Q: A phenylalanine lies exposed on a helix of the target, a CYTH domain-containing protein from Eubacteriales, and a 67-residue minibinder lays its strands across that site.

The target sequence is: MIEVEIKLPLFRRSVTERTLTAFGFKPGNLVKESDFYFTSDFHDFMKTDEALRIRTCDNFNTRETASFLTYKGAKLDTVSTTRKELETRIDDAETTREILISLGYKRLYPVTKLRQYYHKGMMTACVDQVEGLGSFLELEILVNTLEEKENALQSIEALLLDMGSSLRETTRKSYLAMLLSKGSPD

The starting binder is: MRQVRRARELVREVLRRYPGATIRKGVSFREGRSLIQFLVIRTADGRRRVFQFEISPDLSVKVLIER

Co-folded model of the target and the binder:
Amino acid sequence: MIEVEIKLPLFRRSVTERTLTAFGFKPGNLVKESDFYFTSDFHDFMKTDEALRIRTCDNFNTRETASFLTYKGAKLDTVSTTRKELETRIDDAETTREILISLGYKRLYPVTKLRQYYHKGMMTACVDQVEGLGSFLELEILVNTLEEKENALQSIEALLLDMGSSLRETTRKSYLAMLLSKGSPD
Amino acid sequence: MRQVRRARELVREVLRRYPGATIRKGVSFREGRSLIQFLVIRTADGRRRVFQFEISPDLSVKVLIER
Repeated sequence: MIEVEIKLPLFRRSVTERTLTAFGFKPGNLVKESDFYFTSDFHDFMKTDEALRIRTCDNFNTRETASFLTYKGAKLDTVSTTRKELETRIDDAETTREILISLGYKRLYPVTKLRQYYHKGMMTACVDQVEGLGSFLELEILVNTLEEKENALQSIEALLLDMGSSLRETTRKSYLAMLLSKGSPD
Repeated sequence: MRQVRRARELVREVLRRYPGATIRKGVSFREGRSLIQFLVIRTADGRRRVFQFEISPDLSVKVLIER
């Protein structure tokens, strides 16, 4: 499964959200995502452009909490943040963290965000409020093959153009990378 | 109601500037006390143009997007 994704910084979050609904997106769940990323000396994910994280999601609509262990491979192109993604649900985030630490992984800077989902067909839009960074729009389509990736990216670009934006205004930096480049909050 | 009339005038002004254009998307919505008018047109030569206007309660207009 390949996640075809772009990330766009937002200056007027509420205007963007209303624009999405005017364009036919249906609002989904509101979720708090608490992410802890990991790396190690024997496999330095920061150098290889990979990611290993434990994510805890607090769903405000269902009042459920779920945790996930996620691996993301290096970016597959120079235009988007498209990556191989492997994700599995875990029952106990704290025990999983202890397992990773015992295996020699070290915890990196946390990323916490409030995410509002929107859905239209195969496209998911996420409007994020990220602690320490501000607001962002992520547009994503999941595909099975690299051939499908190009069509998915074209669909995403068409929406960006209709919204008065473009791929040129998107960023390929992860929230983690952005937070690390700000010199980390004290 | 006055902001809605102003928004309609803005849309007409855009269409006058682009003879033969068609509206692909024309929506308005409230943002606080302002009215936001969003407009996507296709010009006669097939190009996409996007406009977003913010109309204040005093009817002043700020162009948020013009592409």

How are replacements judged?

A: Structures and outcomes alike are computed rather than measured, with each effect coming from a comparison of predicted interfaces. Every variant is compared with the parent sequence, meaning the best design so far.

Q: Any binding penalty from K25Y, E54D and I65E together?

A: Yes, a large predicted penalty. In the parent sequence, K25 lies against target F23, E54 forms a salt bridge with target R12, and I65 touches target G164. The variant cannot be placed reliably, so its contacts are unknown. A shorter acid at 54 or a new charge at 65 could contribute.

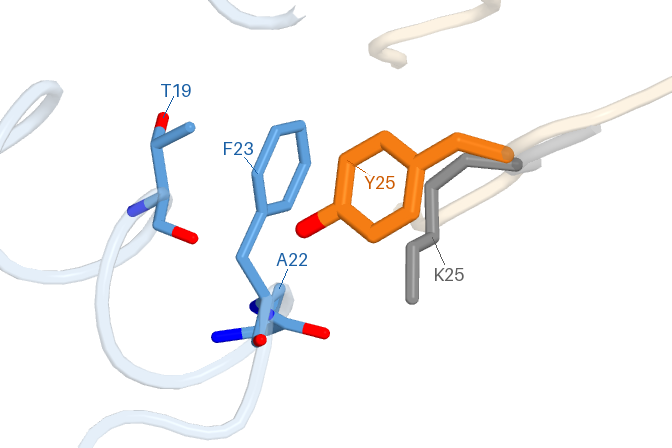
K25Y laid onto the earlier pose near target T19, A22 and F23, with the old side chain gray, the new one orange and target residues blue. Here and below, any dashes link polar atoms that lie close in one sampled model; the discussion ignores those that don't recur across predictions.

Q: How would R48Y change the interaction with the target?

A: It is predicted to weaken it greatly. R48, on the binder's third strand, rests against target L161 and pairs with target D162. Tyrosine cannot supply that positive charge, which may be why no dependable binding arrangement emerges.

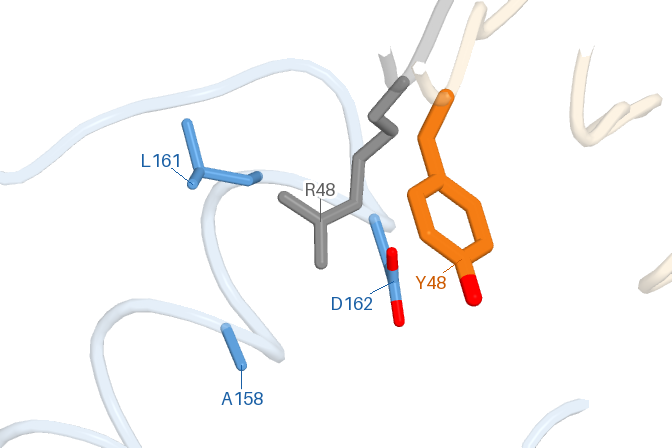
R48Y beside target A158, L161 and D162.

Q: Do R24L, K25T and F29Y reduce the binder's affinity?

A: Yes, they sharply reduce the modelled affinity. All sit on the first strand, where R24 grazes target D162, K25 meets target F23, and F29 covers target V15, R18 and T19. The variant's position is uncertain, and no single replacement can be blamed.

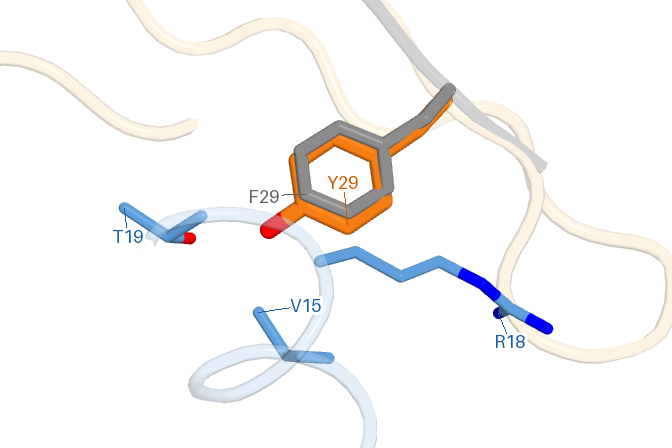
F29Y overlaid on the earlier pose, with target V15, R18 and T19.

Q: Tell me if V40P with E54Q compromises binding.

A: Yes, predicted binding is badly compromised, with no trustworthy placement. Binder V40 normally touches target D162 from the second strand. Proline lacks the backbone NH that helps strands pair, and glutamine cannot keep the salt bridge from E54 to target R12, so either could be responsible.

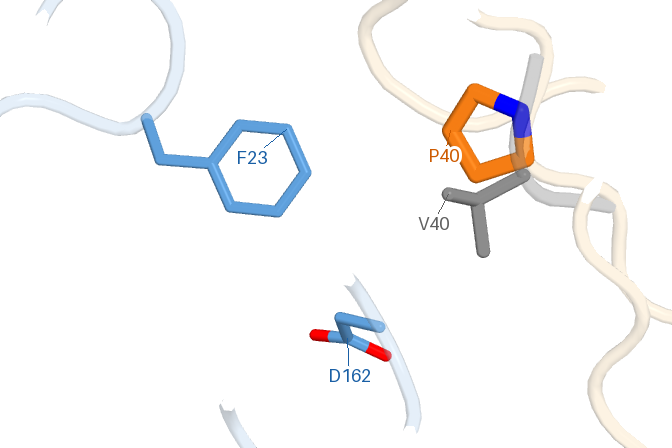
V40P overlaid on the earlier pose, near target F23 and D162.

Q: Suppose someone swapped in E31M. Would that be an upgrade for binding?

A: No, the prediction is more of a wash. E31 hydrogen-bonds to target S14 and touches both it and V15. Methionine gives up the hydrogen bond and leans on target S14 and R18, while binder F29 loses touch with target V15. The new contact may offset the losses. The starting binder remains the parent sequence.

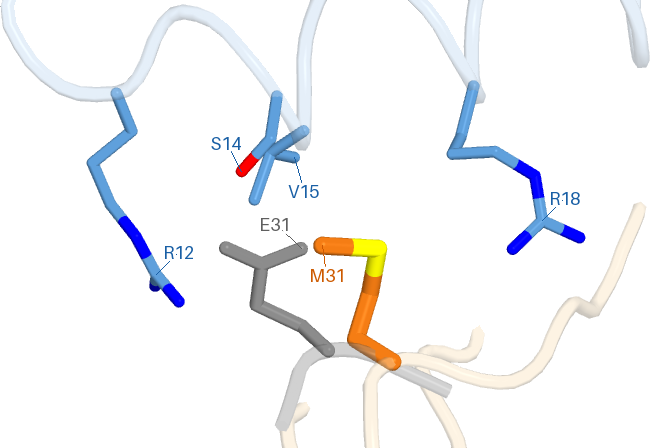
E31M among target R12, S14, V15 and R18.

Q: Any binding penalty from L15M with E31D?

A: None; it's a predicted bonus, and both are carried forward. D31 keeps the hydrogen bond to target S14 and the contact with target V15, and adds a salt bridge to target R12. The shorter acid seems to place its charge better. Binder position 15, on a helix, makes no lasting target contact before or after, though its contribution cannot be excluded.

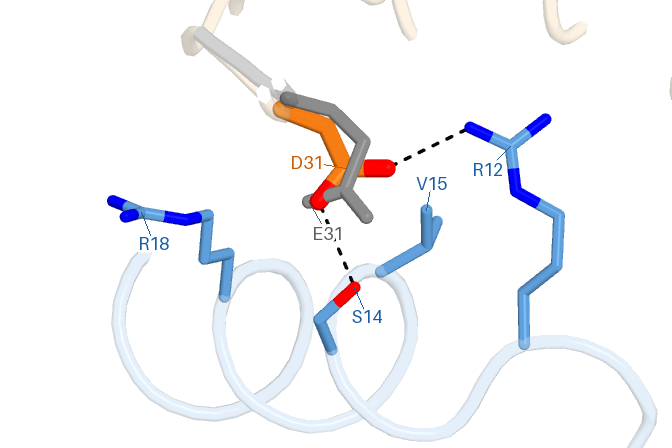
E31D among target R12, S14, V15 and R18.

Q: How would K25Y with V50A change the interaction?

A: They would be expected to weaken it severely. In the parent sequence, K25 touches target F23 and V50 touches target G164. The variant has no reliable fit to inspect, but tyrosine may crowd the first spot, or alanine may underfill the second.

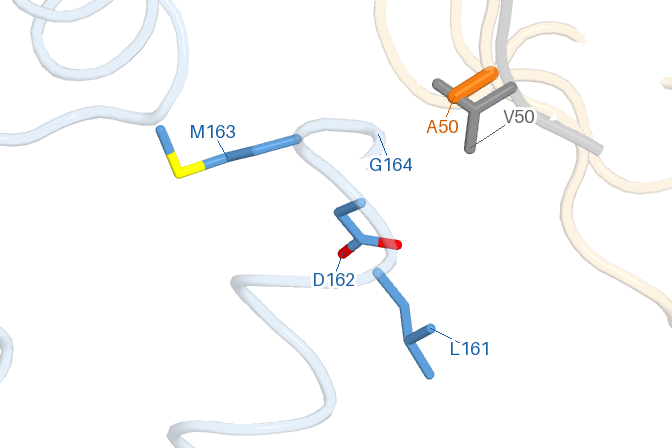
V50A facing target L161, D162, M163 and G164.

Q: Do K25A, R48M and E54R reduce affinity for the target?

A: Yes, computed affinity falls steeply, and the binder's placement becomes unclear. Alanine trims the side chain that meets target F23, methionine removes the charge paired with target D162, and arginine puts a positive charge where E54 pairs with target R12. Each is a plausible cost.

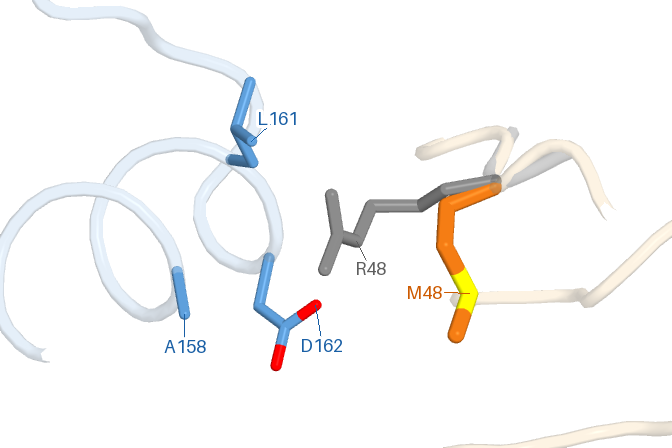
R48M laid onto the earlier pose, beside target A158, L161 and D162.

Q: Tell me if F38L with V50S compromises binding.

A: It doesn't; it strengthens predicted binding, and this becomes the parent sequence. F38, on the second strand, reaches target T19, F23, D162 and M163, whereas leucine touches only F23. S50 trades valine's contact with target G164 for a hydrogen bond to the backbone of target L161, and binder Q52 gains one to the backbone of target M163. This pair alone cannot show which replacement helps.

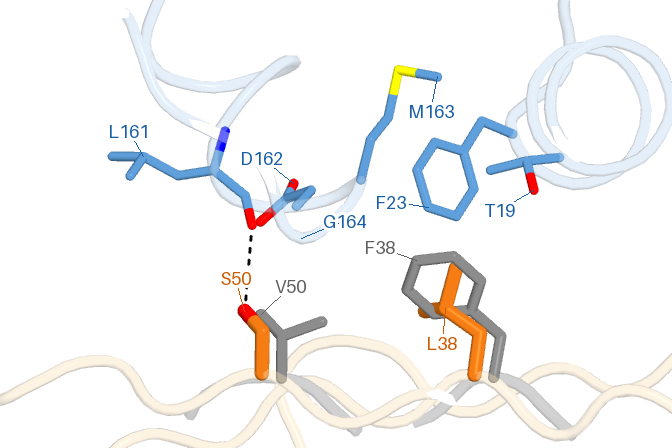
F38L and V50S with target T19, F23 and L161 through G164.

Q: Suppose someone swapped in F29Q, L38A and I65P. Would that be an upgrade?

A: No, a major predicted downgrade, without a credible docked arrangement. These remove hydrophobic side chains that meet target V15, R18 and T19, target F23, and target G164, respectively. Lost nonpolar surface is a likely cause, and proline may also distort the fourth strand.

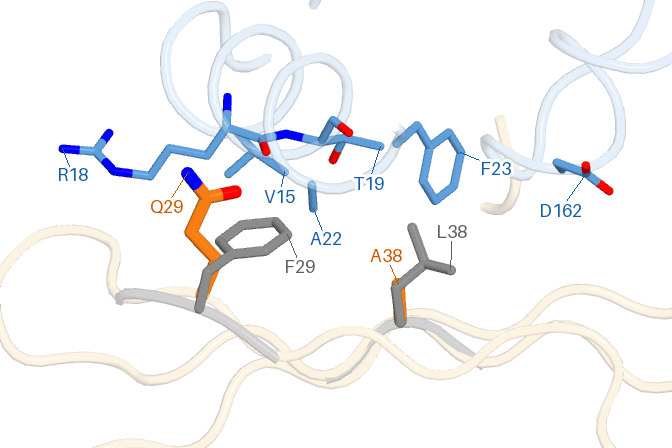
F29Q and L38A laid onto the earlier pose, near target V15, R18, T19 and F23.

Q: Any binding penalty from S50V?

A: None; the return to valine is a computed bonus, and it is kept. V50 sits against target D162 and G164. The hydrogen bonds from binder S50 and Q52 disappear, and binder K25 comes close to the like-charged target K120, yet the design improves. Valine's fit or its preference for strands may explain that. The variant also isolates F38L, showing that leucine improves the prediction without help from serine.

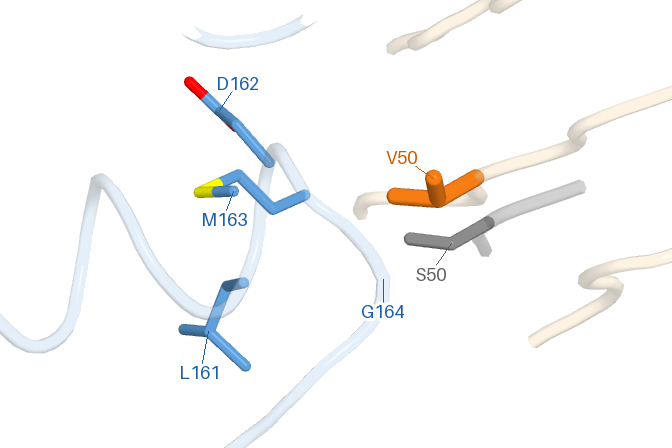
S50V facing target L161, D162, M163 and G164.

Q: How would R24K with F29H change the interaction?

A: They would weaken the modelled interaction considerably. K24 preserves the salt bridge that R24 now makes with target D162. H29, however, touches only target R18, losing phenylalanine's reach to V15 and T19. That points toward the smaller, more polar ring, although the effects are not separated.

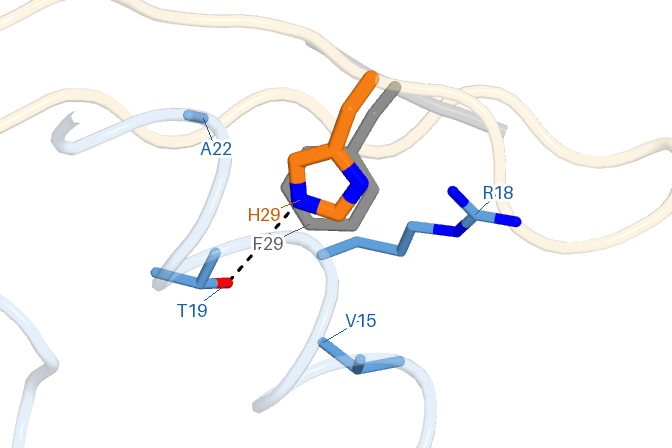
F29H beside target V15, R18, T19 and A22.

Q: Do R30Q and L38R reduce the binder's affinity?

A: Yes, predicted affinity drops a long way. Position 30 keeps its backbone hydrogen bond to target R18. R38 still meets target F23 and adds contact with target M163, including a hydrogen bond to its backbone, while binder D31 gains a salt bridge to target R18. These contacts don't explain the loss. Burying a charge among nonpolar side chains might.

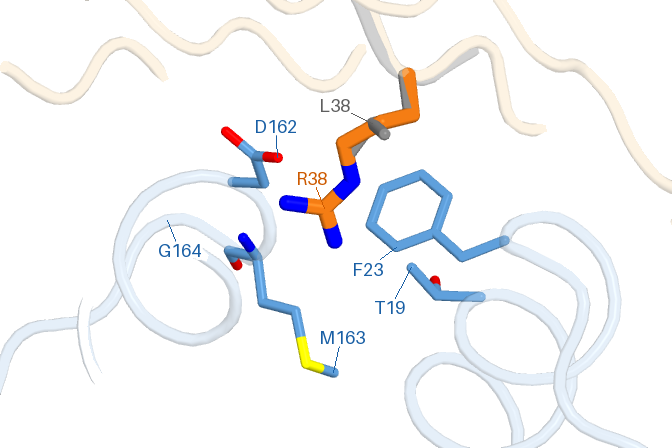
L38R near target T19, F23, D162, M163 and G164.

Q: Tell me if F29Y with R30V compromises binding.

A: Yes, modelled binding is heavily compromised. V30 retains the backbone hydrogen bond to target R18. Y29 stays against target R18 and T19, hydrogen-bonds to T19, and exchanges target V15 for A22. Accommodating the hydroxyl may shift the ring unfavorably, but losing the arginine side chain could matter too.

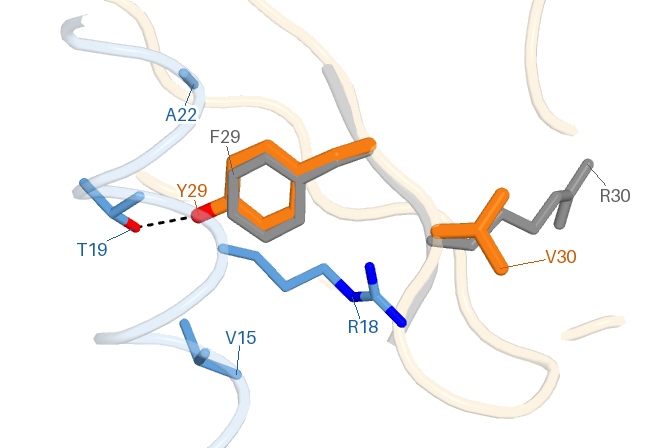
F29Y and R30V with target V15, R18, T19 and A22.

Q: Suppose someone swapped in E54W and R67Q. Would that be an upgrade?

A: No, a large computed downgrade. W54 loses the salt bridge to target R12 and finds no stable partner. Q67 stays against target G164, with its hydrogen bond moving from the backbone of target S165 to that of G164. Elsewhere, binder K25 moves away from target K120 and takes over from R24 in pairing with target D162. Binder L38 gains target T19, and D31 loses its hydrogen bond to target S14. Weaker anchoring around target R12 and S14 is a reasonable suspect.

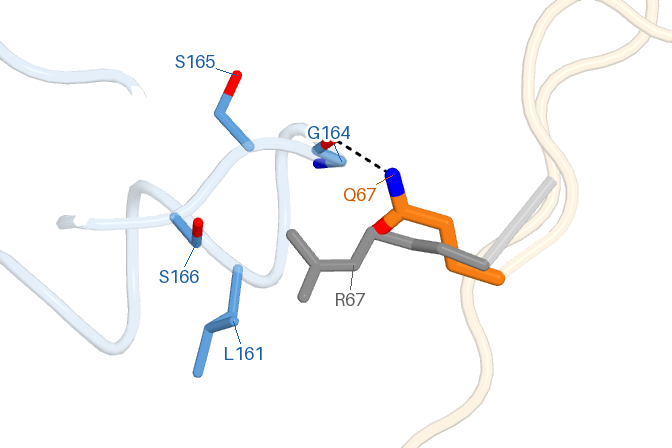
R67Q beside target L161, G164, S165 and S166.

Q: Any binding penalty from M1D, L38I and L39V?

A: None; they bring a predicted bonus and are all kept. I38 touches target T19 where leucine touches F23, and binder V27 gains contact with target F23. Binder K25 leaves target K120 and forms a salt bridge with target D162. Binder positions 1 and 39 have no persistent target contact either way. The branched side chains at 38 and 39 may seat the strand better, but the credit belongs to the set.

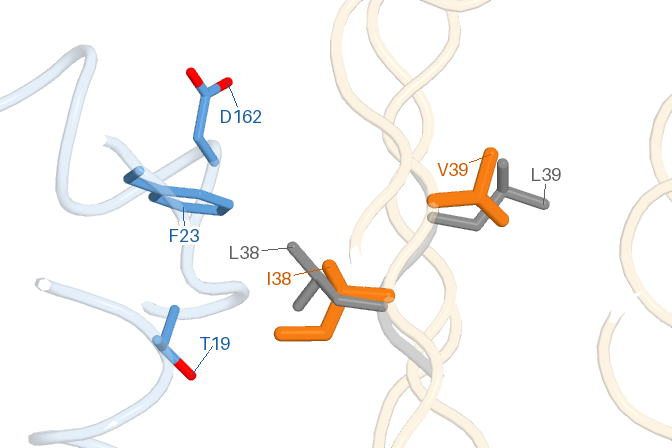
L38I and L39V with target T19, F23 and D162.

Q: Which design comes out best overall?

A: That last variant, which has a confidently predicted interface and ranks far above the start. It carries M1D, L15M, E31D, F38I and L39V.

Its sequence is: DRQVRRARELVREVMRRYPGATIRKGVSFRDGRSLIQIVVIRTADGRRRVFQFEISPDLSVKVLIER

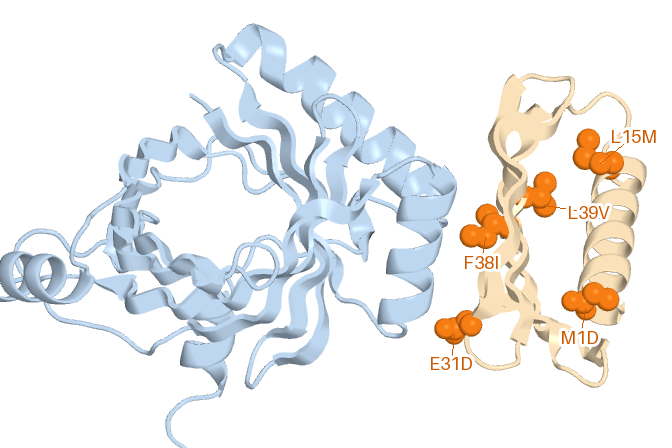
The whole final complex, with the target pale blue, the binder pale orange and side chains that differ from the start as orange spheres.

Q: What does this target want from a binder?

A: The predictions favor a nonpolar strand surface bordered by matching charges. Binder F29 covers target V15, R18 and T19, while V27 and K25 meet target F23. At binder position 38, leucine does better than phenylalanine, and isoleucine serves in the best design. Binder V40, V50 and I65 lie along target D162 and G164, with valine preferred to serine at 50.

Around that surface, the predictions favor the binder acids D31 and E54 near target R12, the basic R48 and K25 at target D162, and R67 reaching target E169 and the G164 backbone.

The clearest thing to avoid is R48Y, which is very costly to predicted binding on its own. More polar residues at 29, arginine at 38, strand prolines and any tested departure from E54 also appear only in much poorer variants, though always alongside other replacements. Extra hydrogen bonds do not guarantee a gain here, and the predictions seem to favor side chains whose size and charge suit their surroundings.